The binder covered a mixed surface on MraZ, a transcriptional regulator from Acetobacteraceae. On one side lay helices bearing exposed nonpolar side chains, joined by a largely polar loop. On the other lay strands and loops, with several charged residues around the site.

The target sequence was: MSGFAGTVGGTFDAKKGRISVPAAFRATLVRMGAEEIVLRASRHAPCIEVWPEPAYTAEVQRRVEGLSQLSAEYQTIMRKLVSRIHTLRPDAEGRIVMPKELAEKAGLDGDIQFSGLGAFFQIWSAARLAEEEARLEAEDEGGDV

The starting design, a minibinder of 79 residues, was: MEESQESRNLFIESFFEAMRELNREKREASGDPLLSLTRYYTHSPEGKQALLEYLQRAYEEKGYSPEEALRLHEDTDGS

Predicted starting complex, target first:
Amino acid sequence: MSGFAGTVGGTFDAKKGRISVPAAFRATLVRMGAEEIVLRASRHAPCIEVWPEPAYTAEVQRRVEGLSQLSAEYQTIMRKLVSRIHTLRPDAEGRIVMPKELAEKAGLDGDIQFSGLGAFFQIWSAARLAEEEARLEAEDEGGDV
Amino acid sequence: MEESQESRNLFIESFFEAMRELNREKREASGDPLLSLTRYYTHSPEGKQALLEYLQRAYEEKGYSPEEALRLHEDTDGS
Repeated sequence: MSGFAGTVGGTFDAKKGRISVPAAFRATLVRMGAEEIVLRASRHAPCIEVWPEPAYTAEVQRRVEGLSQLSAEYQTIMRKLVSRIHTLRPDAEGRIVMPKELAEKAGLDGDIQFSGLGAFFQIWSAARLAEEEARLEAEDEGGDV
Repeated sequence: MEESQESRNLFIESFFEAMRELNREKREASGDPLLSLTRYYTHSPEGKQALLEYLQRAYEEKGYSPEEALRLHEDTDGS
């Protein structure tokens, strides 16, 4: 079963806070049996992560594997992964209303990009993705000399 | 059951099951299938209580103690 792959453009309707998930990614959600999706701000980049709910549940289970439920590590993981998410159901056309908090943190303001990462995908402001790609290219060229 | 991976998996599955059932209920009651269910269930007193009740029911239906669900929920919800 294929996951989310590729980068596809889209538009954020700032007046209504709406985004349409691209058709290919909607098809992947259907194949994964996902009626609900989980949205959260990425901790590693200025973008939004979007997970099919079953994939996210499995990821949380994997992250706490082997931990005592009484441990501070377990409780920290659960608070971060369970209490800082938004759950949504896309409509038949793949439309969602993006939580205002997430749209603001990701800087969504018009042109956006959907980037597939296998089990989940990211939503970027097109400007921020371009900046991130420029930063990565600068690192790839090495330092002085 | 507090130390097993089965106990952790049960809690996490039941938590998301409870959220899914409450989301369905709220969308049906409002007539708005696009209703955005932000952090209501994890950050408002009313939402937290509703989620706990569904979580306890899920435990009971699976043959587990609803008191265990309450304890684990309180541990997860704590600061």

The structures here were modeled, so every effect on binding is a prediction and not a measurement.

At the outset, the binder's first helix laid Phe11, Ile12, Phe15 and Phe16 against target residues including Val60, Met78, Val82 and Ile85. Its second helix sat by the target's Ser83 and His86. Each candidate was made from the running best and compared with it, beginning with the starting design.

## Candidate 1

The first change was Arg27 to Val, in the binder's first helix. The arginine formed a salt bridge with the target's Glu36 while lying against the like-charged Arg89. Valine was predicted to diminish binding. The candidate had no reliable placement on the target, but a short nonpolar side chain cannot make a salt bridge, and that loss probably outweighed any relief from repulsion.

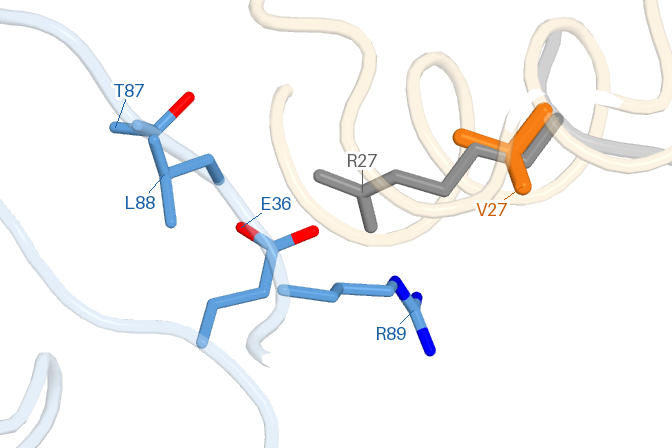
Arg27 to Val is shown with the old side chain in gray, the new one in orange, and target residues including Glu36 and Arg89 in blue. Throughout, dashed lines are the polar contacts of just the one model drawn; some don't hold up in repeat predictions, and the text doesn't count them.

## Candidate 2

Two changes in the first helix came together, Phe15 to Arg and Arg20 to Met. Phe15 rested on the target's Val82, while Arg20 touched the target's Glu36 and paired with its Glu53. Together they were predicted to diminish binding, and the modeled complex was uncertain. Putting a charge on a nonpolar patch could have been responsible, as could removing a salt bridge.

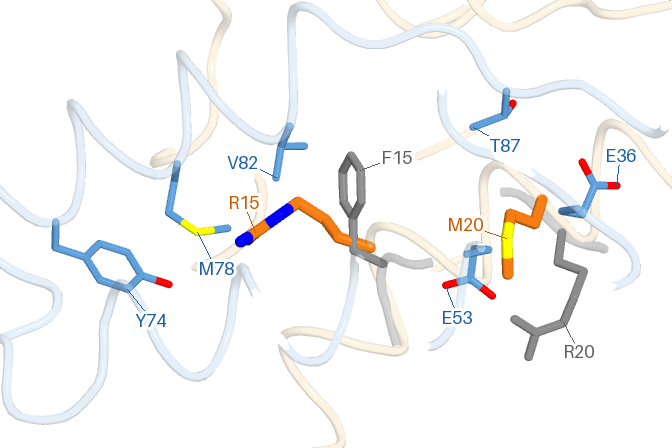
Phe15 to Arg and Arg20 to Met are overlaid on the earlier pose, near the target's Val82, Glu36 and Glu53.

## Candidate 3

Next came Asn23 to Glu, replacing a first-helix residue that hydrogen-bonded to the target's Thr87. The prediction was for diminished binding. No trustworthy arrangement emerged, though one plausible reason was that the new negative charge sat uncomfortably near the target's Glu36.

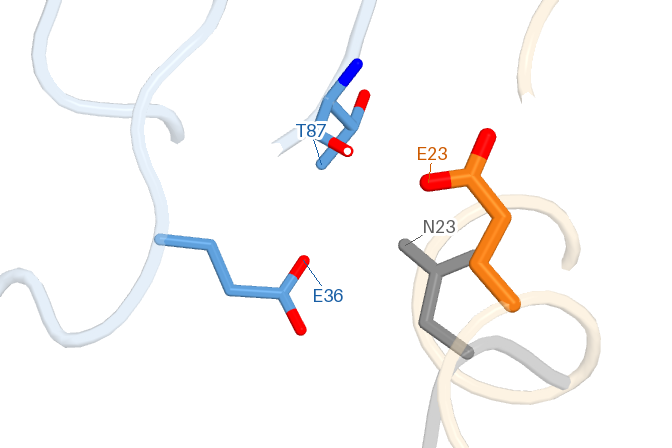
Asn23 to Glu appears beside the target's Glu36 and Thr87.

## Candidate 4

In the binder's fourth helix, Asp75 to Ile altered a residue that only grazed the target's Gln75 and Arg79. This change was predicted to boost binding greatly, and the candidate became the running best.

Isoleucine packed against the target's Gln75, and its backbone hydrogen-bonded to the target's Arg79. The gain could have come from the new packing or from removing the aspartate. A carboxylate is costly to draw out of water unless it finds a good partner, and this one had no firm pairing with the target.

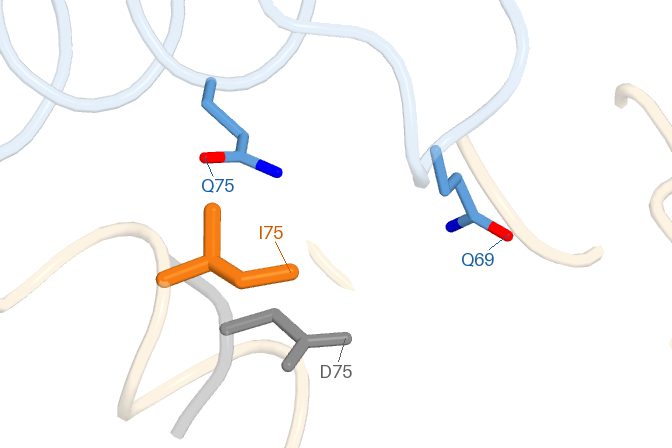
Asp75 to Ile is shown with the target's Gln69 and Gln75.

## Candidate 5

This candidate combined Ser7 to Met with Phe16 to Arg, both in the first helix. Ser7 just brushed the target's Gln69, whereas Phe16 nestled among its Glu53, Tyr56, Thr57, Ile85 and Thr87. Binding was predicted to diminish sharply, and the binder could not be placed with confidence. The likelier cause was forcing a charged group into a site that had held an aromatic ring, although neither change was tried alone.

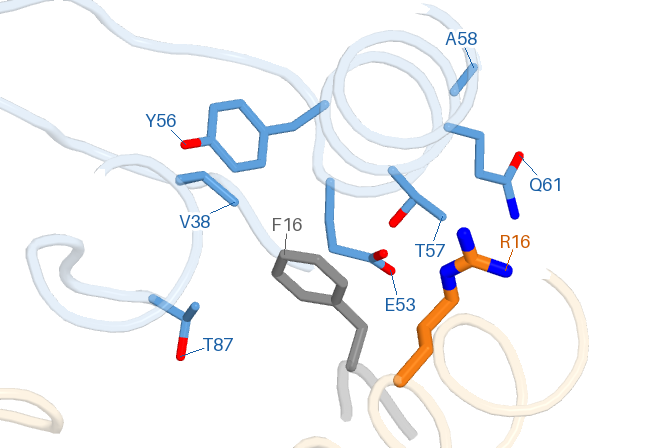
Phe16 to Arg is laid onto the earlier pose, among target residues including Glu53, Tyr56, Thr57 and Thr87.

## Candidate 6

Arg20 to Tyr put an aromatic ring where the first helix had touched the target's Glu36 and formed a salt bridge with its Glu53. The change was predicted to diminish binding greatly. The model offered no dependable contacts, but a neutral, rigid ring was presumably a poor substitute for a flexible cation between two acids.

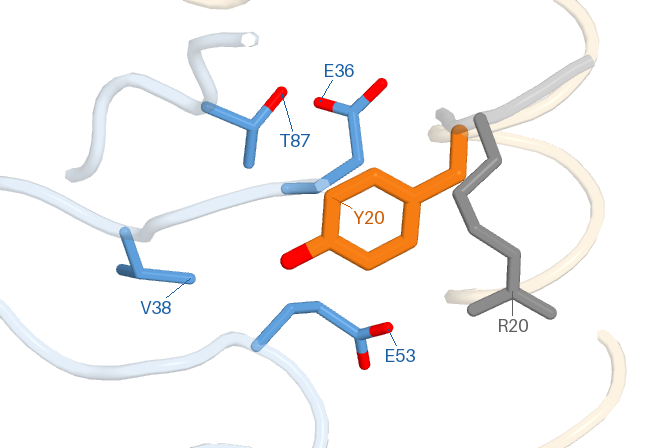
Arg20 to Tyr is superimposed on the earlier pose, with the target's Glu36, Val38, Glu53 and Thr87.

## Candidate 7

In the second helix, the change was Arg39 to Asn. The arginine hydrogen-bonded to the target's backbone at Arg84 and Ile85, lay against its Arg84 and His86, and formed a salt bridge with its Glu101. Strongly diminished binding was predicted. Asparagine made only glancing contact with those residues, probably because it had neither the reach nor the charge to hold them.

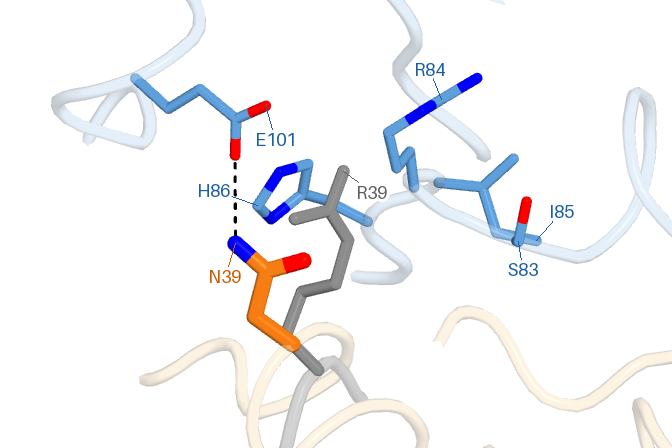
Arg39 to Asn is shown with the target's Arg84, Ile85, His86 and Glu101.

## Candidate 8

Arg20 to Gln offered a flexible, neutral amide in place of the arginine beside the target's Glu36 and Glu53. It was predicted to diminish binding by a wide margin, and the binder's position was left unresolved. Taken with tyrosine, this suggested that the ability to hydrogen-bond was not enough here, and that the acidic patch favored a long, positively charged side chain.

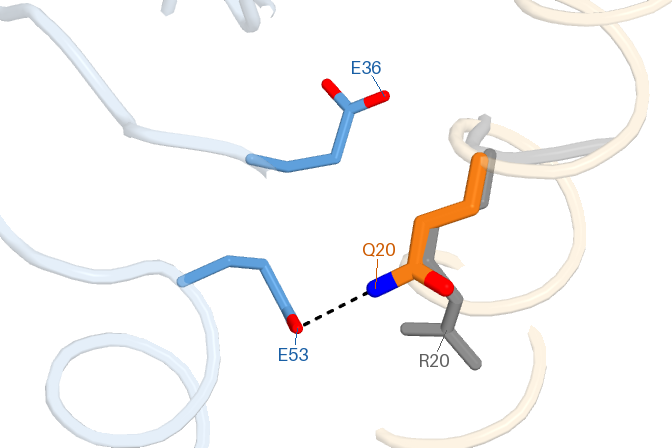
Arg20 to Gln appears with the target's Glu36 and Glu53.

## Candidate 9

Asn23 to His in the first helix was paired with Asp77 to Phe in the fourth. Asn23 hydrogen-bonded to the target's Thr87, and Asp77 had no lasting contact with the target. The pair was predicted to boost binding, and both changes joined Ile75 in the running best.

Phe77 lay on the target's Val82 and Ser83, while His23 scarcely reached its Thr87. Elsewhere, new contacts included binder Phe16 with target Val38 and binder Leu72 with target Tyr74, though the binder's Arg8 lost some packing. Trading an idle charge for a ring that covered target surface seemed the likelier benefit, but the two changes were never separated.

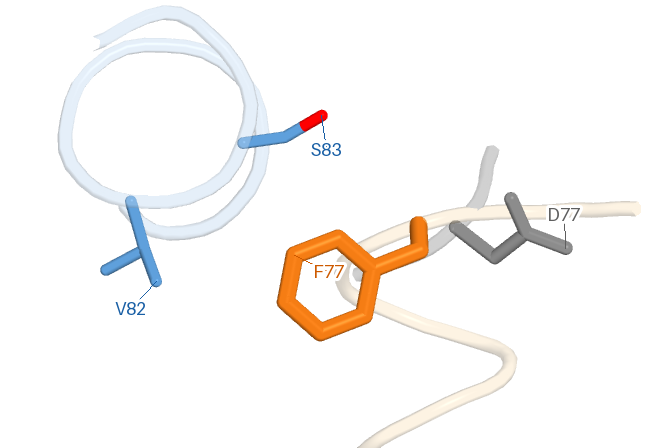
Asp77 to Phe is shown beside the target's Val82 and Ser83.

## Candidate 10

Arg39 to Gln revisited the second-helix residue that engaged the target's Arg84, His86 and Glu101. Binding was predicted to diminish. Glutamine kept only a faint contact with the target's Glu101, and new contacts near the binder's amino terminus evidently did not compensate. As with asparagine, a neutral amide seemed unable to replace the salt bridge and the hydrogen bonding to the target backbone.

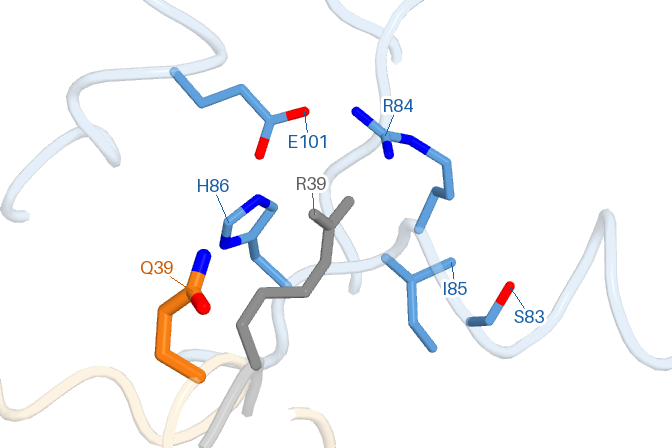
Arg39 to Gln is drawn with target residues including Arg84, His86 and Glu101.

## Candidate 11

Ile75 to Gly removed a fourth-helix side chain that by now touched the target's Gln69, Tyr74 and Gln75. Predicted binding was essentially unchanged, and the running best kept isoleucine.

Glycine lost the packing but preserved the backbone hydrogen bond to the target's Arg79. The earlier gain at this position may therefore have owed more to removing aspartate, or to that backbone bond, than to the bulk of isoleucine.

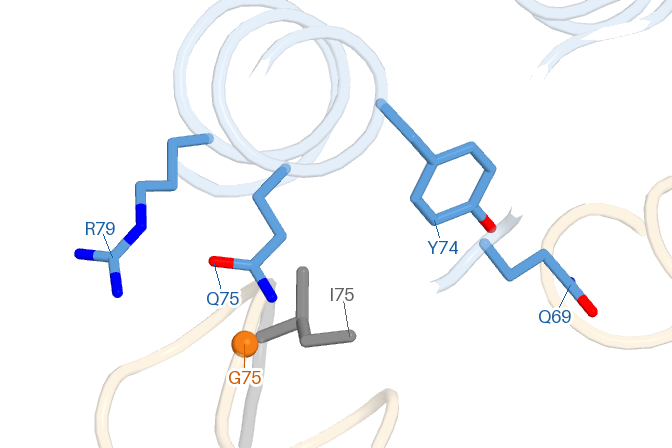
Ile75 to Gly is shown with the target's Gln69, Tyr74, Gln75 and Arg79.

## Candidate 12

In the binder's opening loop, Glu3 to Leu replaced a residue that leaned on the target's Gln69. Leucine was predicted to boost binding and was carried into the running best.

It packed on the same glutamine and added a hydrogen bond to it through the binder backbone. The binder's Met1 and Arg8 also gained contacts with that residue, and its Glu2 settled against the target's Ser68. An uncharged, nonpolar side chain may have helped this whole segment lie along the target loop.

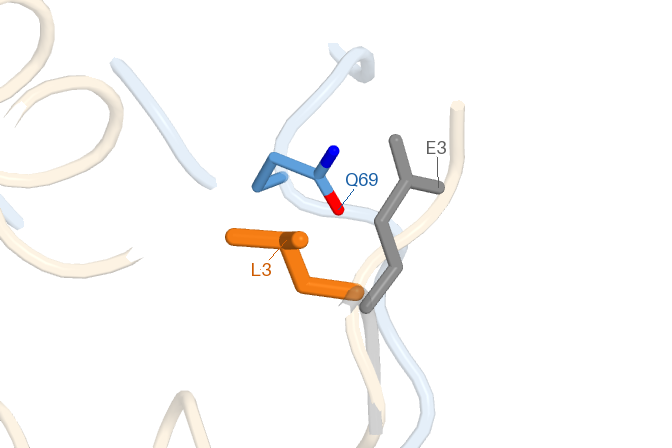
Glu3 to Leu appears next to the target's Gln69.

## Candidate 13

Arg8 to Asp and Arg20 to Lys both fell in the first helix. Arg8 hydrogen-bonded to the target's Leu67 backbone and rested on its Gln69 and Tyr74, while Arg20 paired with its Glu53. The combination was predicted to diminish binding severely, and it yielded no convincing complex. Shortening Arg8 and reversing its charge was the more drastic change, but lysine, though still positive, might also have missed contacts made by arginine's broader tip.

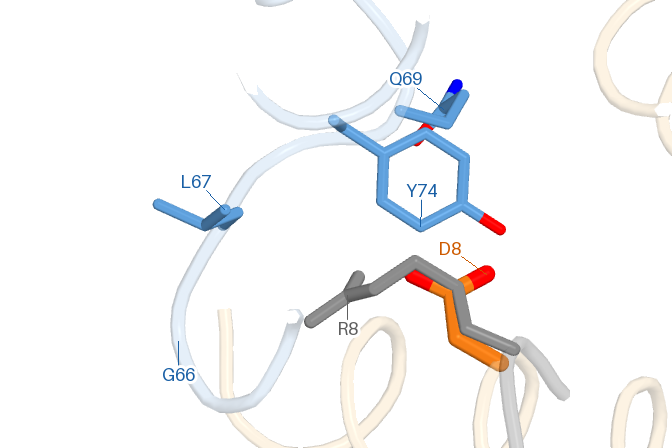
Arg8 to Asp is overlaid on the earlier pose, by the target's Gly66, Leu67, Gln69 and Tyr74.

## Candidate 14

Asn9 to Arg lengthened a first-helix residue that touched the target's Gln61 and hydrogen-bonded to it through the binder backbone. The prediction showed little difference in binding, so asparagine stayed. Arginine kept both interactions, with some reshuffling of contacts elsewhere. The position was probably tolerant because its hydrogen bond did not require a particular side chain.

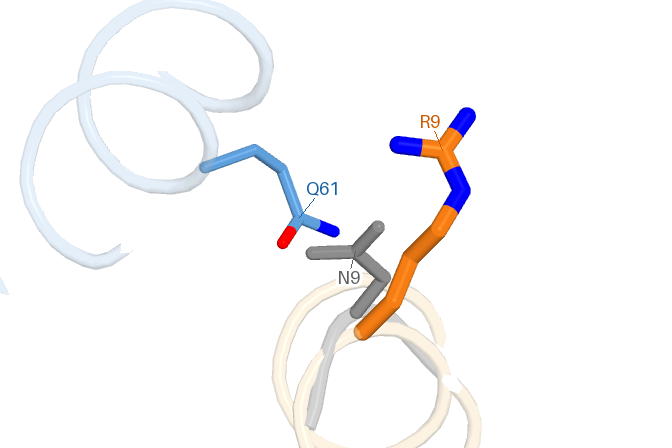
Asn9 to Arg is shown with the target's Gln61.

## Candidate 15

Ile12 to Val trimmed one carbon from a first-helix side chain seated among the target's Thr57, Val60, Gln61 and Met78. Binding was predicted to hold steady, and the running best retained isoleucine. Valine reached the same residues, which suggested that either branched, nonpolar side chain could cover this patch.

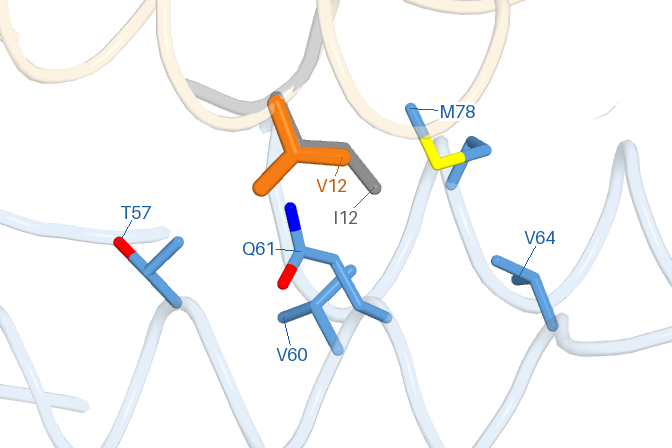
Ile12 to Val is drawn among target residues including Thr57, Val60, Gln61 and Met78.

## Candidate 16

Gln5 to Pro and Arg27 to Gln lay toward opposite ends of the first helix. Gln5 hydrogen-bonded to the target's Gly66 backbone, and Arg27 formed a salt bridge with its Glu36. These changes were predicted to diminish binding.

Proline made no stable contact, and the new glutamine lay against the target's Arg89. The binder's His23 picked up a hydrogen bond to the target's Glu36, apparently without making up the difference. The lost salt bridge fitted the earlier result with valine, but proline may have contributed too.

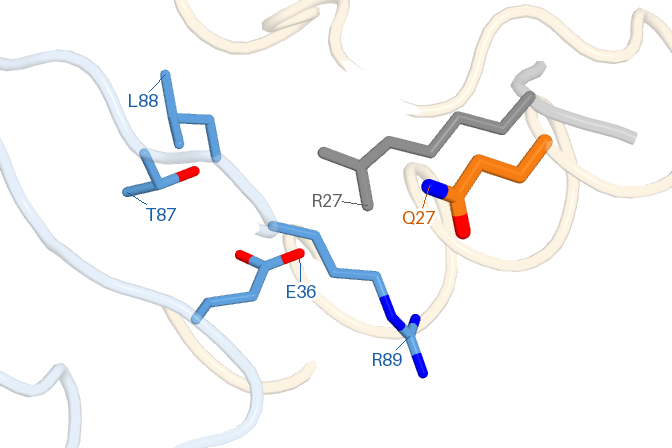
Arg27 to Gln appears with the target's Glu36, Thr87, Leu88 and Arg89.

## Candidate 17

Glu2 to Asp and Arg39 to Lys each preserved a charge. Glu2, in the opening loop, touched the target's Ser68, and Arg39 engaged its Arg84, His86 and Glu101. Greatly diminished binding was predicted, with no well-defined placement of the binder. Given the other results at position 39, lysine was the stronger suspect, since its single amine cannot reproduce arginine's flat array of hydrogen-bond donors. A part for the aspartate could not be excluded.

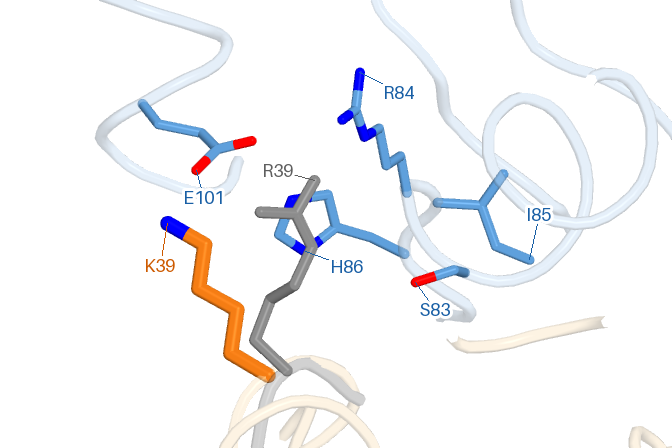
Arg39 to Lys is laid onto the earlier pose, near the target's Arg84, His86 and Glu101.

## Candidate 18

Leu3 to Ile moved the branch point of the loop residue that lay on the target's Gln69. This left predicted binding about where it was, and leucine remained. Isoleucine kept both the packing and the backbone hydrogen bond, so the exact shape of the nonpolar side chain seemed to matter little.

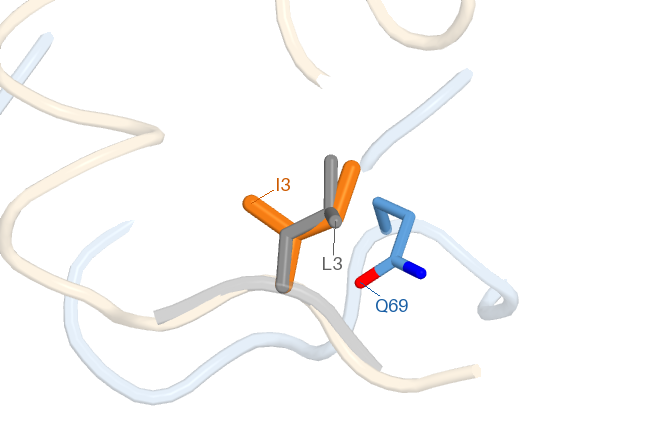
Leu3 to Ile is shown beside the target's Gln69.

## Candidate 19

Ser44 to Thr added a methyl group to a binder loop residue that had no persistent contact with the target. No appreciable effect on binding was predicted, and serine was kept. Threonine did not engage the target either, which was the likely explanation.

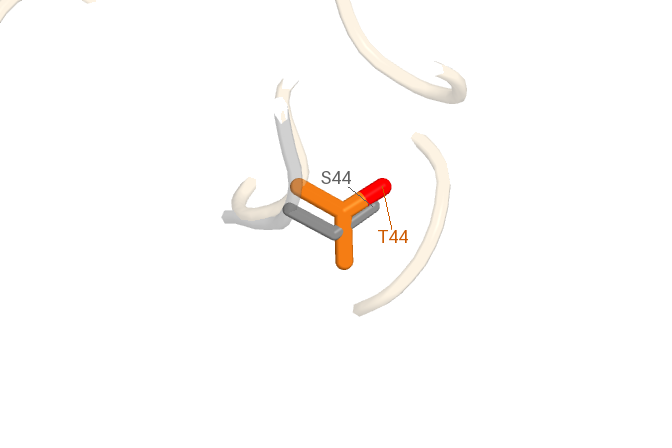
Ser44 to Thr is shown with no target residue near enough to draw.

## The overall best

The overall best was candidate 12, which carried Glu3 to Leu, Asn23 to His, Asp75 to Ile and Asp77 to Phe. Together these changes were predicted to boost binding greatly over the start, and the interface was modeled with confidence.

Its sequence was: MELSQESRNLFIESFFEAMRELHREKREASGDPLLSLTRYYTHSPEGKQALLEYLQRAYEEKGYSPEEALRLHEITFGS

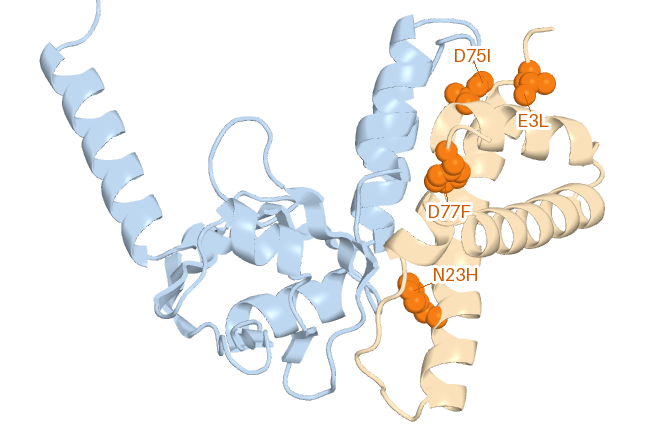
The whole final complex is shown with the target in pale blue, the binder in pale orange, and the side chains that differ from the start as orange spheres.

So what did this surface want from a binder? The predictions favored arginine at binder positions 20, 27 and 39, facing the target's Glu53, Glu36 and Glu101 respectively. Every neutral replacement tried alone at those positions was predicted to diminish binding. Lysine at 20 or 39 appeared only alongside other changes, but gave no sign of being a safe substitute.

The models also favored a nonpolar face on the first helix, with isoleucine or valine at position 12. The case for keeping the binder's Phe15 and Phe16, and its Arg8 against the target loop, rested on paired changes and was less direct. Binder positions 9 and 44 tolerated the substitutions tried.

Finally, the predictions favored avoiding acidic side chains that lacked a firm partner. Binder position 3 did better with leucine or isoleucine, position 75 accepted isoleucine or even glycine once aspartate was gone, and phenylalanine at 77 was favored in company with histidine at 23. Glutamate at 23, near the target's own acidic patch, was a choice to avoid.